Scientist: The surface this nanobody covers is a patch of helices and adjoining loops on a Paenibacillus protein, the DNA mimic protein DMP19 C-terminal domain-containing protein.

The target sequence is: MLEQVSDSKRYKGEIKIIFSKDYIFQRYDTDREKISEMLIAMSRNNRTFESLNESERTLSLACRLDGEIGNGGLSQYFLNSEGVYIEETIKCLQSLNAHEHRKIFDQASTAYLSNEDEETKYKYWSDLTEKYDRIDYNLIYKLLIEFVRNHWNDFE

The starting nanobody is: QVQLQESGGGLVQAGGSLRLSCAASGYTFSTSTMGWYRQAPGKEREFVAAISFVGSTRYADSVKGRFTISRDNAKNTVYLQMNSLKPEDTAVYYCAAYDTSGPVKVYWGQGTQVTVSS

Here is the predicted structure of the unmutated complex.
């Protein structure tokens, strides 16, 4: 695409194509595709999570949560995240109006922070993962799209 | 910079009630999960209850139905209402605050003694 060349950067002899939000929303049809491409664009210049603005962090944290739960449940989420950004993830889910997702994650996080035994936590997280899986599979992506549109100027 | 001050401990007869308070300072407390732990002589510190900044609660099985955790975010204070106290509840009770902005860190108060006589 010739338009993609205008957005490219040369870095150590490589060309990296960075799609704009306008191109992404025009080019891709599904909410999932749009959000996936937004996440790719946000990784430009090897940006760290700490360099992301609040709206960008919302996409990053919500998608990490949903992806980890879908792949291996809440137990996988906590194994991989080690509890980093629990507070901010809850706030992100509130900003998305993802109320059922937030309630489940808040309950799971409160258990994670306790020093209760692993069997107790695993059983509880298994039950919560079943509840999470009953939520409409597409809902969080619909809410993310609404969030991006409402915070349009926070994205490149 | 996080400071936790417990109060409300004391001596009470079995079957009685006590209300513990923990006053917190530092703006990170208004958005933190808070909890109560206890430590009896010769035992490890054990989880009692926790409350998230949005109000979700969790209790150890040994205290469910007898203890209630609550918080007042305007006063930066967490409470533990302890009913139907048993001698087995005798311990030093510690307030805890969780910092989850990075790897989880726990901040502890100095503790308050609860003694339940038979």

How do they meet?

Colleague: Every structure and binding effect here is computed rather than measured. Numbering runs sequentially along each chain, without an antibody scheme. The binder's CDR2 loop spans target E87, D106 and E116, CDR3 gathers around target L113, and framework residues meet target N115.

Scientist: Each step makes substitutions in the best design so far, the parent. What do T31S, S32L and V54A do?

Colleague: Predicted binding is much stronger, and this becomes the parent. In CDR1, S31 trades packing against target E87 and K91 for a hydrogen bond to E87, while position 32 still has no steady contact. The smaller A54 eases off target D106, and binder S56 gains packing and a backbone hydrogen bond there. Less bulk may let CDR2 settle, but no substitution is isolated.

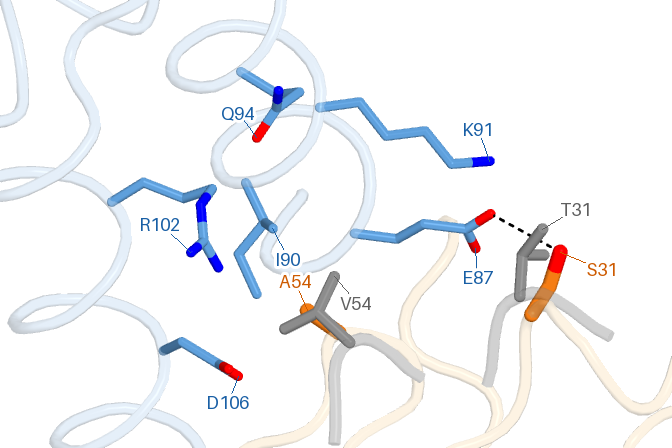
V54A and T31S near target E87, K91 and D106, with old side chains gray, new ones orange and target residues blue. Throughout, dashed lines are the polar contacts of just the one model drawn; the text follows the consensus of the predictions, so the two can differ.

Scientist: What about S31G, S52G and T100P?

Colleague: That scores far below the parent, with no reliable pose. The glycines remove hydroxyls that bond to target E87 and D106. Binder T100 shares a backbone hydrogen bond with target E87, which proline, lacking an amide hydrogen, might disrupt.

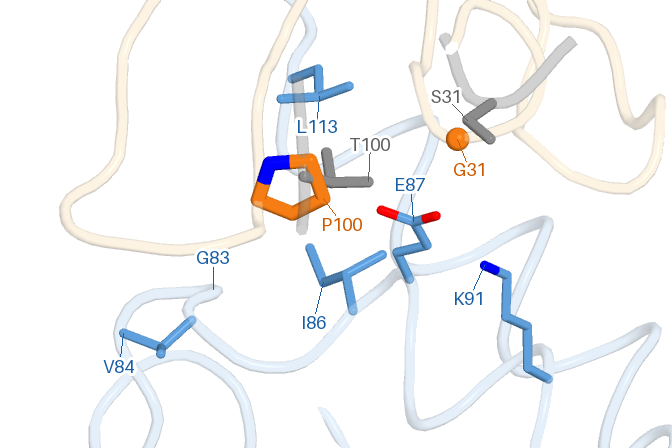
T100P and S31G beside target I86, E87 and L113.

Scientist: And A54I, G55H and T100K?

Colleague: By the model, this is much less likely to bind, and its placement is uncertain. Bulkier residues at 54 and 55 may crowd target D106, while lysine brings charge where T100 rests against hydrophobic target I86 and L113.

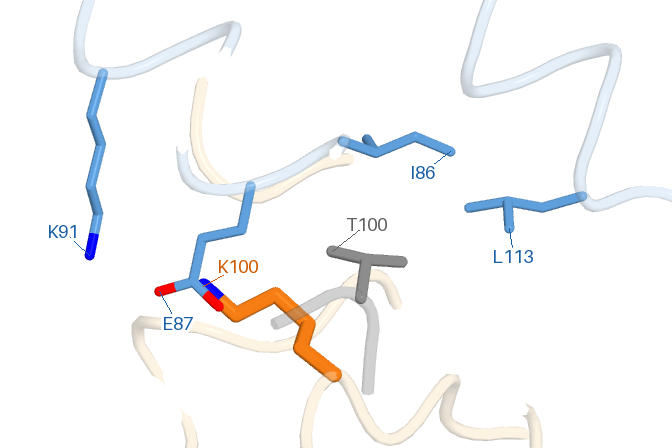
T100K overlaid on the parent's pose, near target I86, E87 and L113.

Scientist: How does S52H with P103L fare?

Colleague: Predicted binding is far weaker, and the new contacts are unresolved. Histidine may not fit where the small S52 bonds to target D106. Binder P103 only grazes target V84, though replacing it could loosen CDR3.

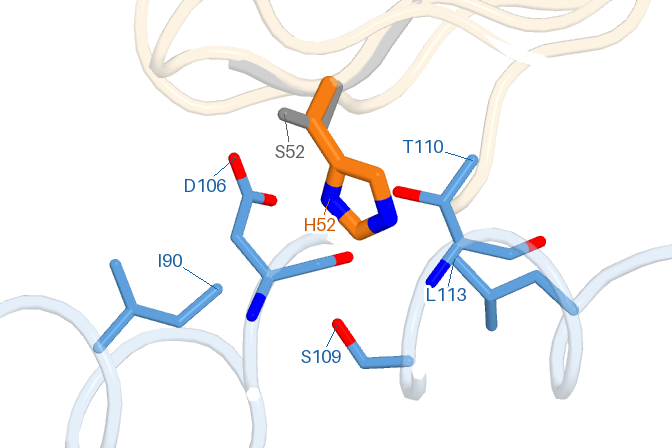
S52H on the parent's pose, with target D106, S109 and T110.

Scientist: What happens with F53L and R58T?

Colleague: The pair scores far below the parent and finds no convincing pose. Binder F53 lies against target E87 and I90, while R58 covers target T110, A111 and Y124 and forms a salt bridge with E116. Shorter side chains probably cover less of these surfaces.

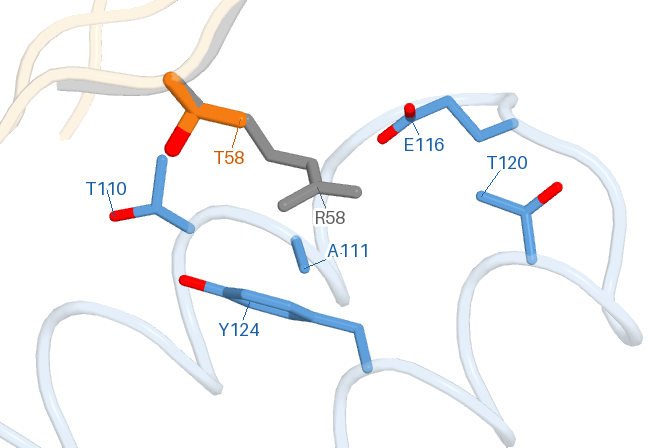
R58T on the parent's pose, facing target T110, E116 and Y124.

Scientist: Suppose the step is S31H, R58K and P103Y?

Colleague: Binding is much less likely, by the model, with no dependable structure. Lysine keeps the charge facing target E116 but lacks arginine's flat end for packing. The new rings near target E87 and V84 could also be responsible.

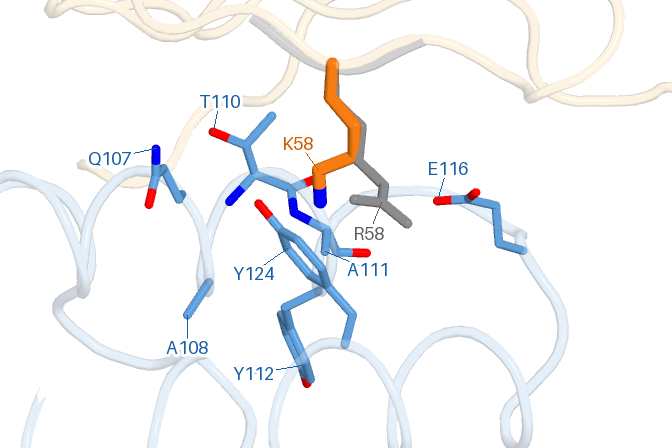
R58K superimposed on the parent's pose, near target A111, E116 and Y124.

Scientist: And R58K alongside G55N and S56T?

Colleague: Predicted binding is much weaker, and no clear pose emerges. Binder S56 sits against target D106 and Q107, where threonine's extra methyl may be awkward. R58K recurs, but never alone, so its share is unknown.

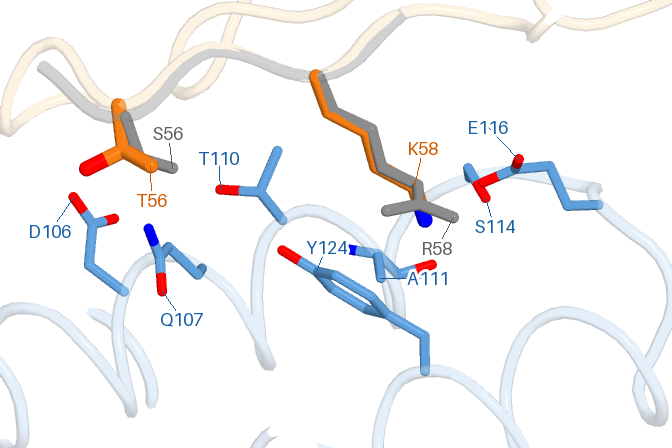
R58K and S56T on the parent's pose, by target D106, Q107 and E116.

Scientist: In CDR3, what do T100V, S101G and G102L give?

Colleague: They score far below the parent, leaving the placement unsettled. Valine keeps threonine's shape but loses its hydroxyl. Binder S101 and G102 skim the target around Y85, and moving the glycine may alter how that turn bends.

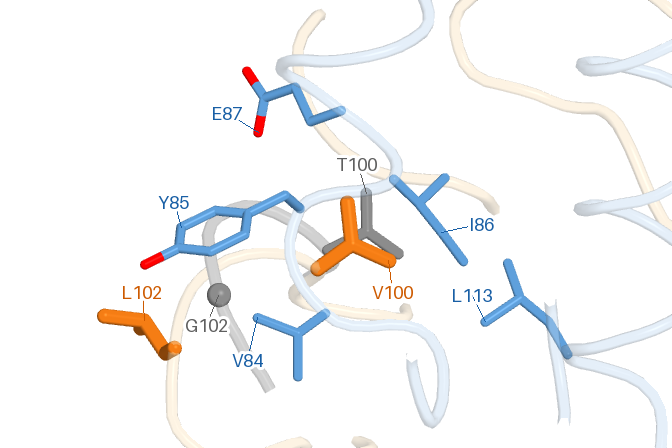
T100V and G102L on the parent's pose, beside target V84, Y85 and I86.

Scientist: What about A54V, T100V and S101F?

Colleague: The model makes this far less likely to bind and cannot place it reliably. It restores bulk beside target D106, removes the T100 hydroxyl and puts a large nonpolar ring near acidic target E87. Any of these could contribute.

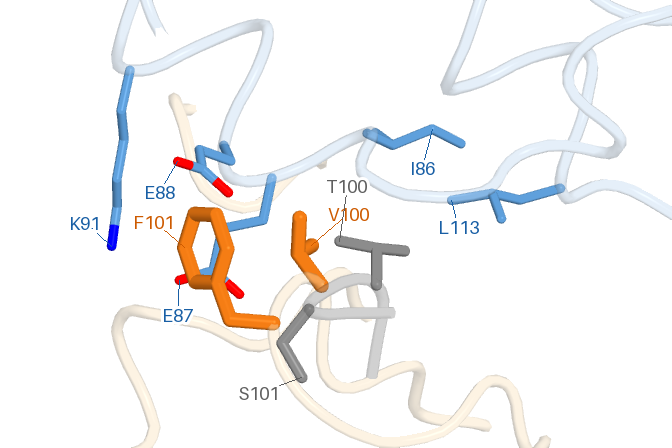
S101F and T100V overlaid on the parent's pose, near target I86, E87 and E88.

Scientist: And Y98G with S101N?

Colleague: Predicted binding is far weaker, without a trustworthy pose. Glycine removes the ring that leans on target L113, plausibly leaving a gap. Binder S101 has only light contact, but asparagine's effect cannot be separated.

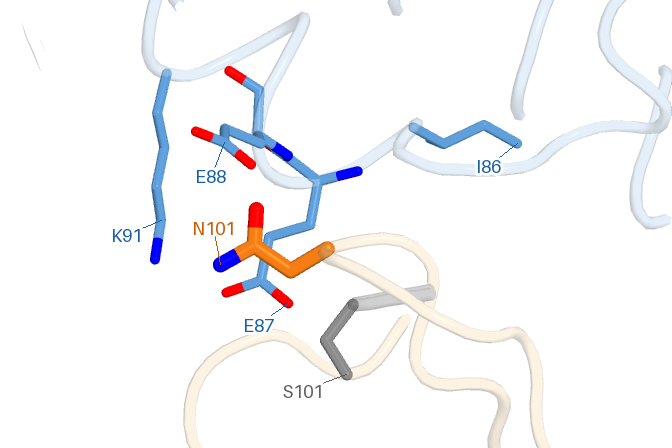
S101N on the parent's pose, with target E87 and E88.

Scientist: What comes of G55D and V106T?

Colleague: This scores above the parent and replaces it. Binder G55 brushes target D106, whereas D55 has no steady partner, nor does binder position 106 before or after. The S31 hydrogen bond to target E87 and the S56 backbone bond to target D106 disappear. The contacts don't explain the gain.

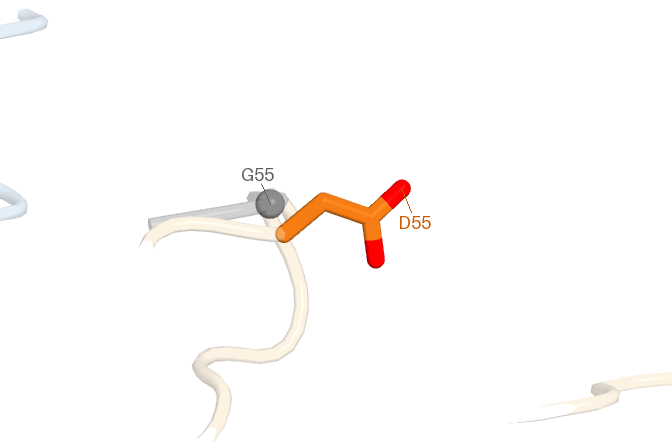
G55D, with no target residue close enough to draw.

Scientist: How about Y98F and G102A?

Colleague: Predicted binding is much weaker, and the pose shifts. In the parent, Y98 packs against target L113 and hydrogen-bonds to its backbone; F98 holds no steady contact. A102 grazes only target Y85, where glycine also reaches G83 and V84, and binder Y37 loses its bond to the target N115 backbone. The Y98 hydroxyl may be an anchor, though alanine could also strain the turn.

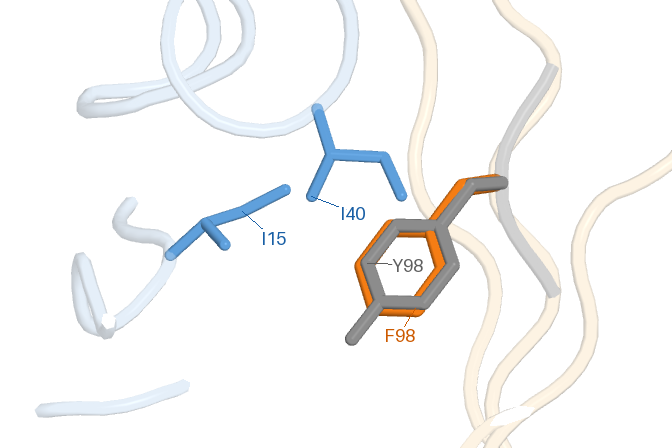
Y98F with the old binder laid onto the new pose, near target I15 and I40.

Scientist: What do D55G, R58F and D99I do?

Colleague: They score about level with the parent, which stays. F58 loses the salt bridge to target E116 but keeps arginine's packing and adds target S114. I99 removes a negative charge near target E87. Binder S56 regains its backbone bond to target D106, while Y37 loses its bond to target N115. Gains and losses may cancel.

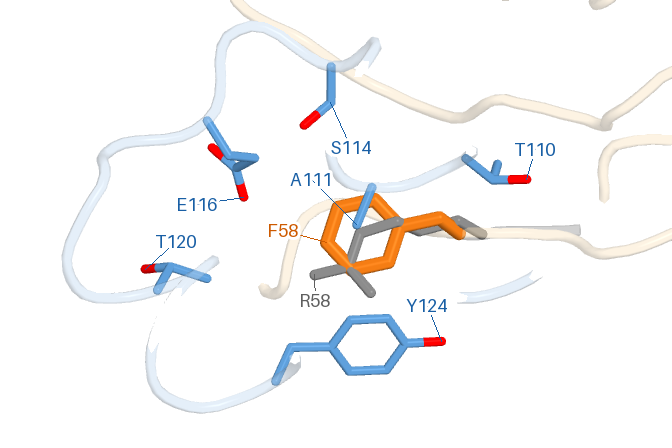
R58F among target T110, A111, S114, E116 and Y124.

Scientist: And S31L, F53L and A54P?

Colleague: That design is much less likely to bind, by the model, and has no credible pose. Leucine replaces the ring against target E87 and I90, as in the earlier F53L step. However, bulk at 31 or a rigid proline near target D106 could matter too.

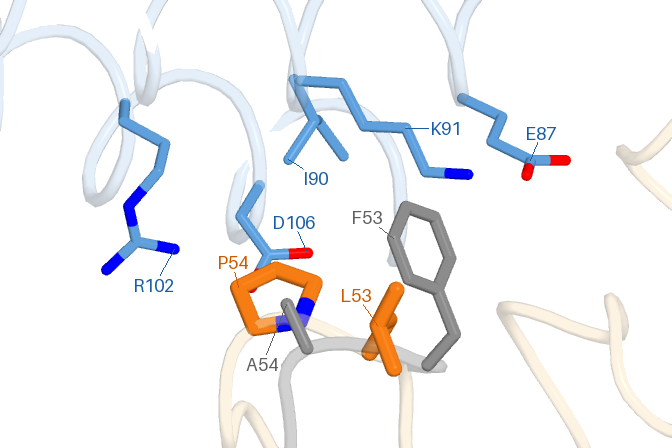
F53L and A54P on the parent's pose, near target E87, I90 and D106.

Scientist: What follows from S52G, P103T and V104I?

Colleague: Predicted binding is essentially unchanged, so the parent remains. G52 gives up the hydrogen bond to target D106, but the backbones of binder F53 and A54 bond there instead. T103 loses packing against target V84, while I104 extends from target L113 to G83 and Y112. So S52 is replaceable in this setting.

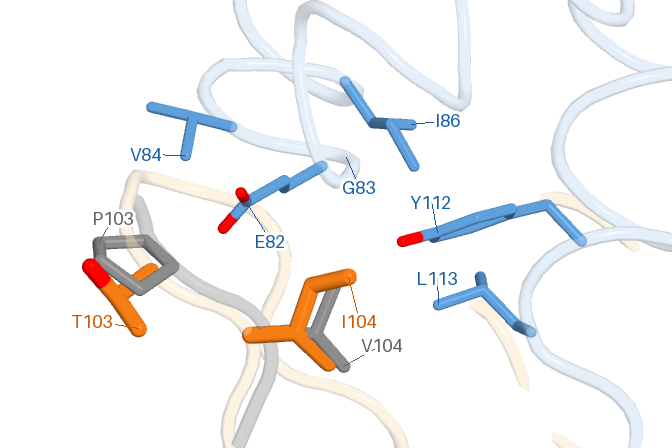
V104I and P103T beside target G83, V84, Y112 and L113.

Scientist: And T57I, R58Y and D99R?

Colleague: Predicted binding is stronger, and all three are kept. Y58 retains arginine's packing, adds target S114 and E116, and replaces the salt bridge with a hydrogen bond to E116, which phenylalanine cannot offer. Neither I57 nor R99 makes steady contact, though losing D99 may relieve repulsion from target E87. Binder Y37 and T100 gain bonds to the backbones of target L113 and I86, respectively. The credit cannot be divided.

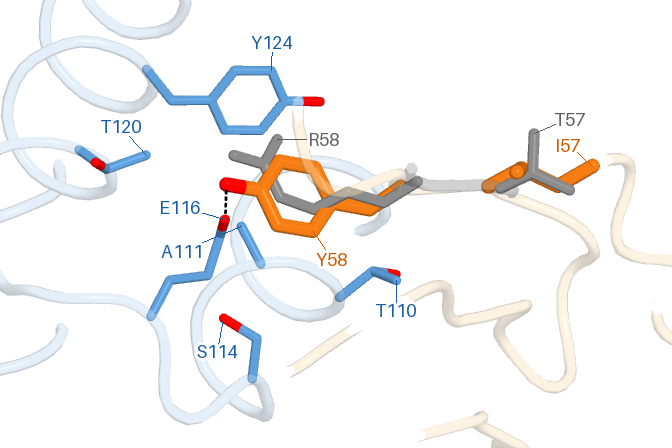
R58Y and T57I with target T110, S114, E116 and Y124.

Scientist: Which design is best overall?

Colleague: That one, which scores far above the start and carries T31S, S32L, V54A, G55D, T57I, R58Y, D99R and V106T.

Its sequence is: QVQLQESGGGLVQAGGSLRLSCAASGYTFSSLTMGWYRQAPGKEREFVAAISFADSIYYADSVKGRFTISRDNAKNTVYLQMNSLKPEDTAVYYCAAYRTSGPVKTYWGQGTQVTVSS

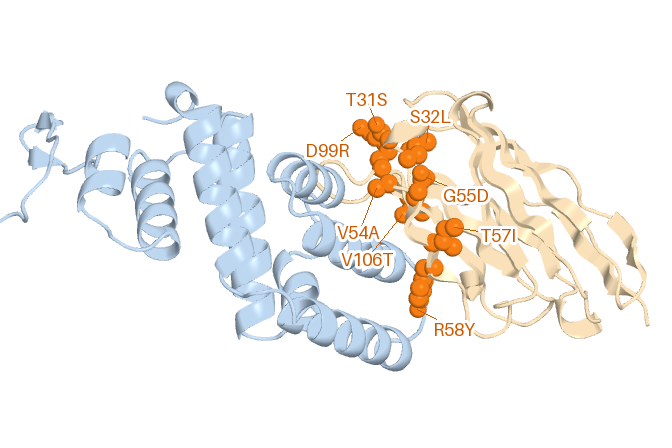
The final complex, with the target pale blue, the binder pale orange and side chains that differ from the start as orange spheres.

Scientist: So what does this target want from a binder?

Colleague: With the caution that substitutions always come in groups, the predictions favor aromatic side chains: binder F53 against target E87 and I90, Y58 across target T110, E116 and Y124, and Y98 on target L113, with both tyrosines using their hydroxyls. They favor small residues at binder 52, 54 and 56 around target D106, and T100, S101 and G102 hydrogen-bonding along target Y85 to E88. Framework Y37, R45 and F47 hold target N115. They argue against crowding CDR2 near target D106, removing the rings at binder 53 or 98, and putting proline or bulky side chains at binder 100 to 102.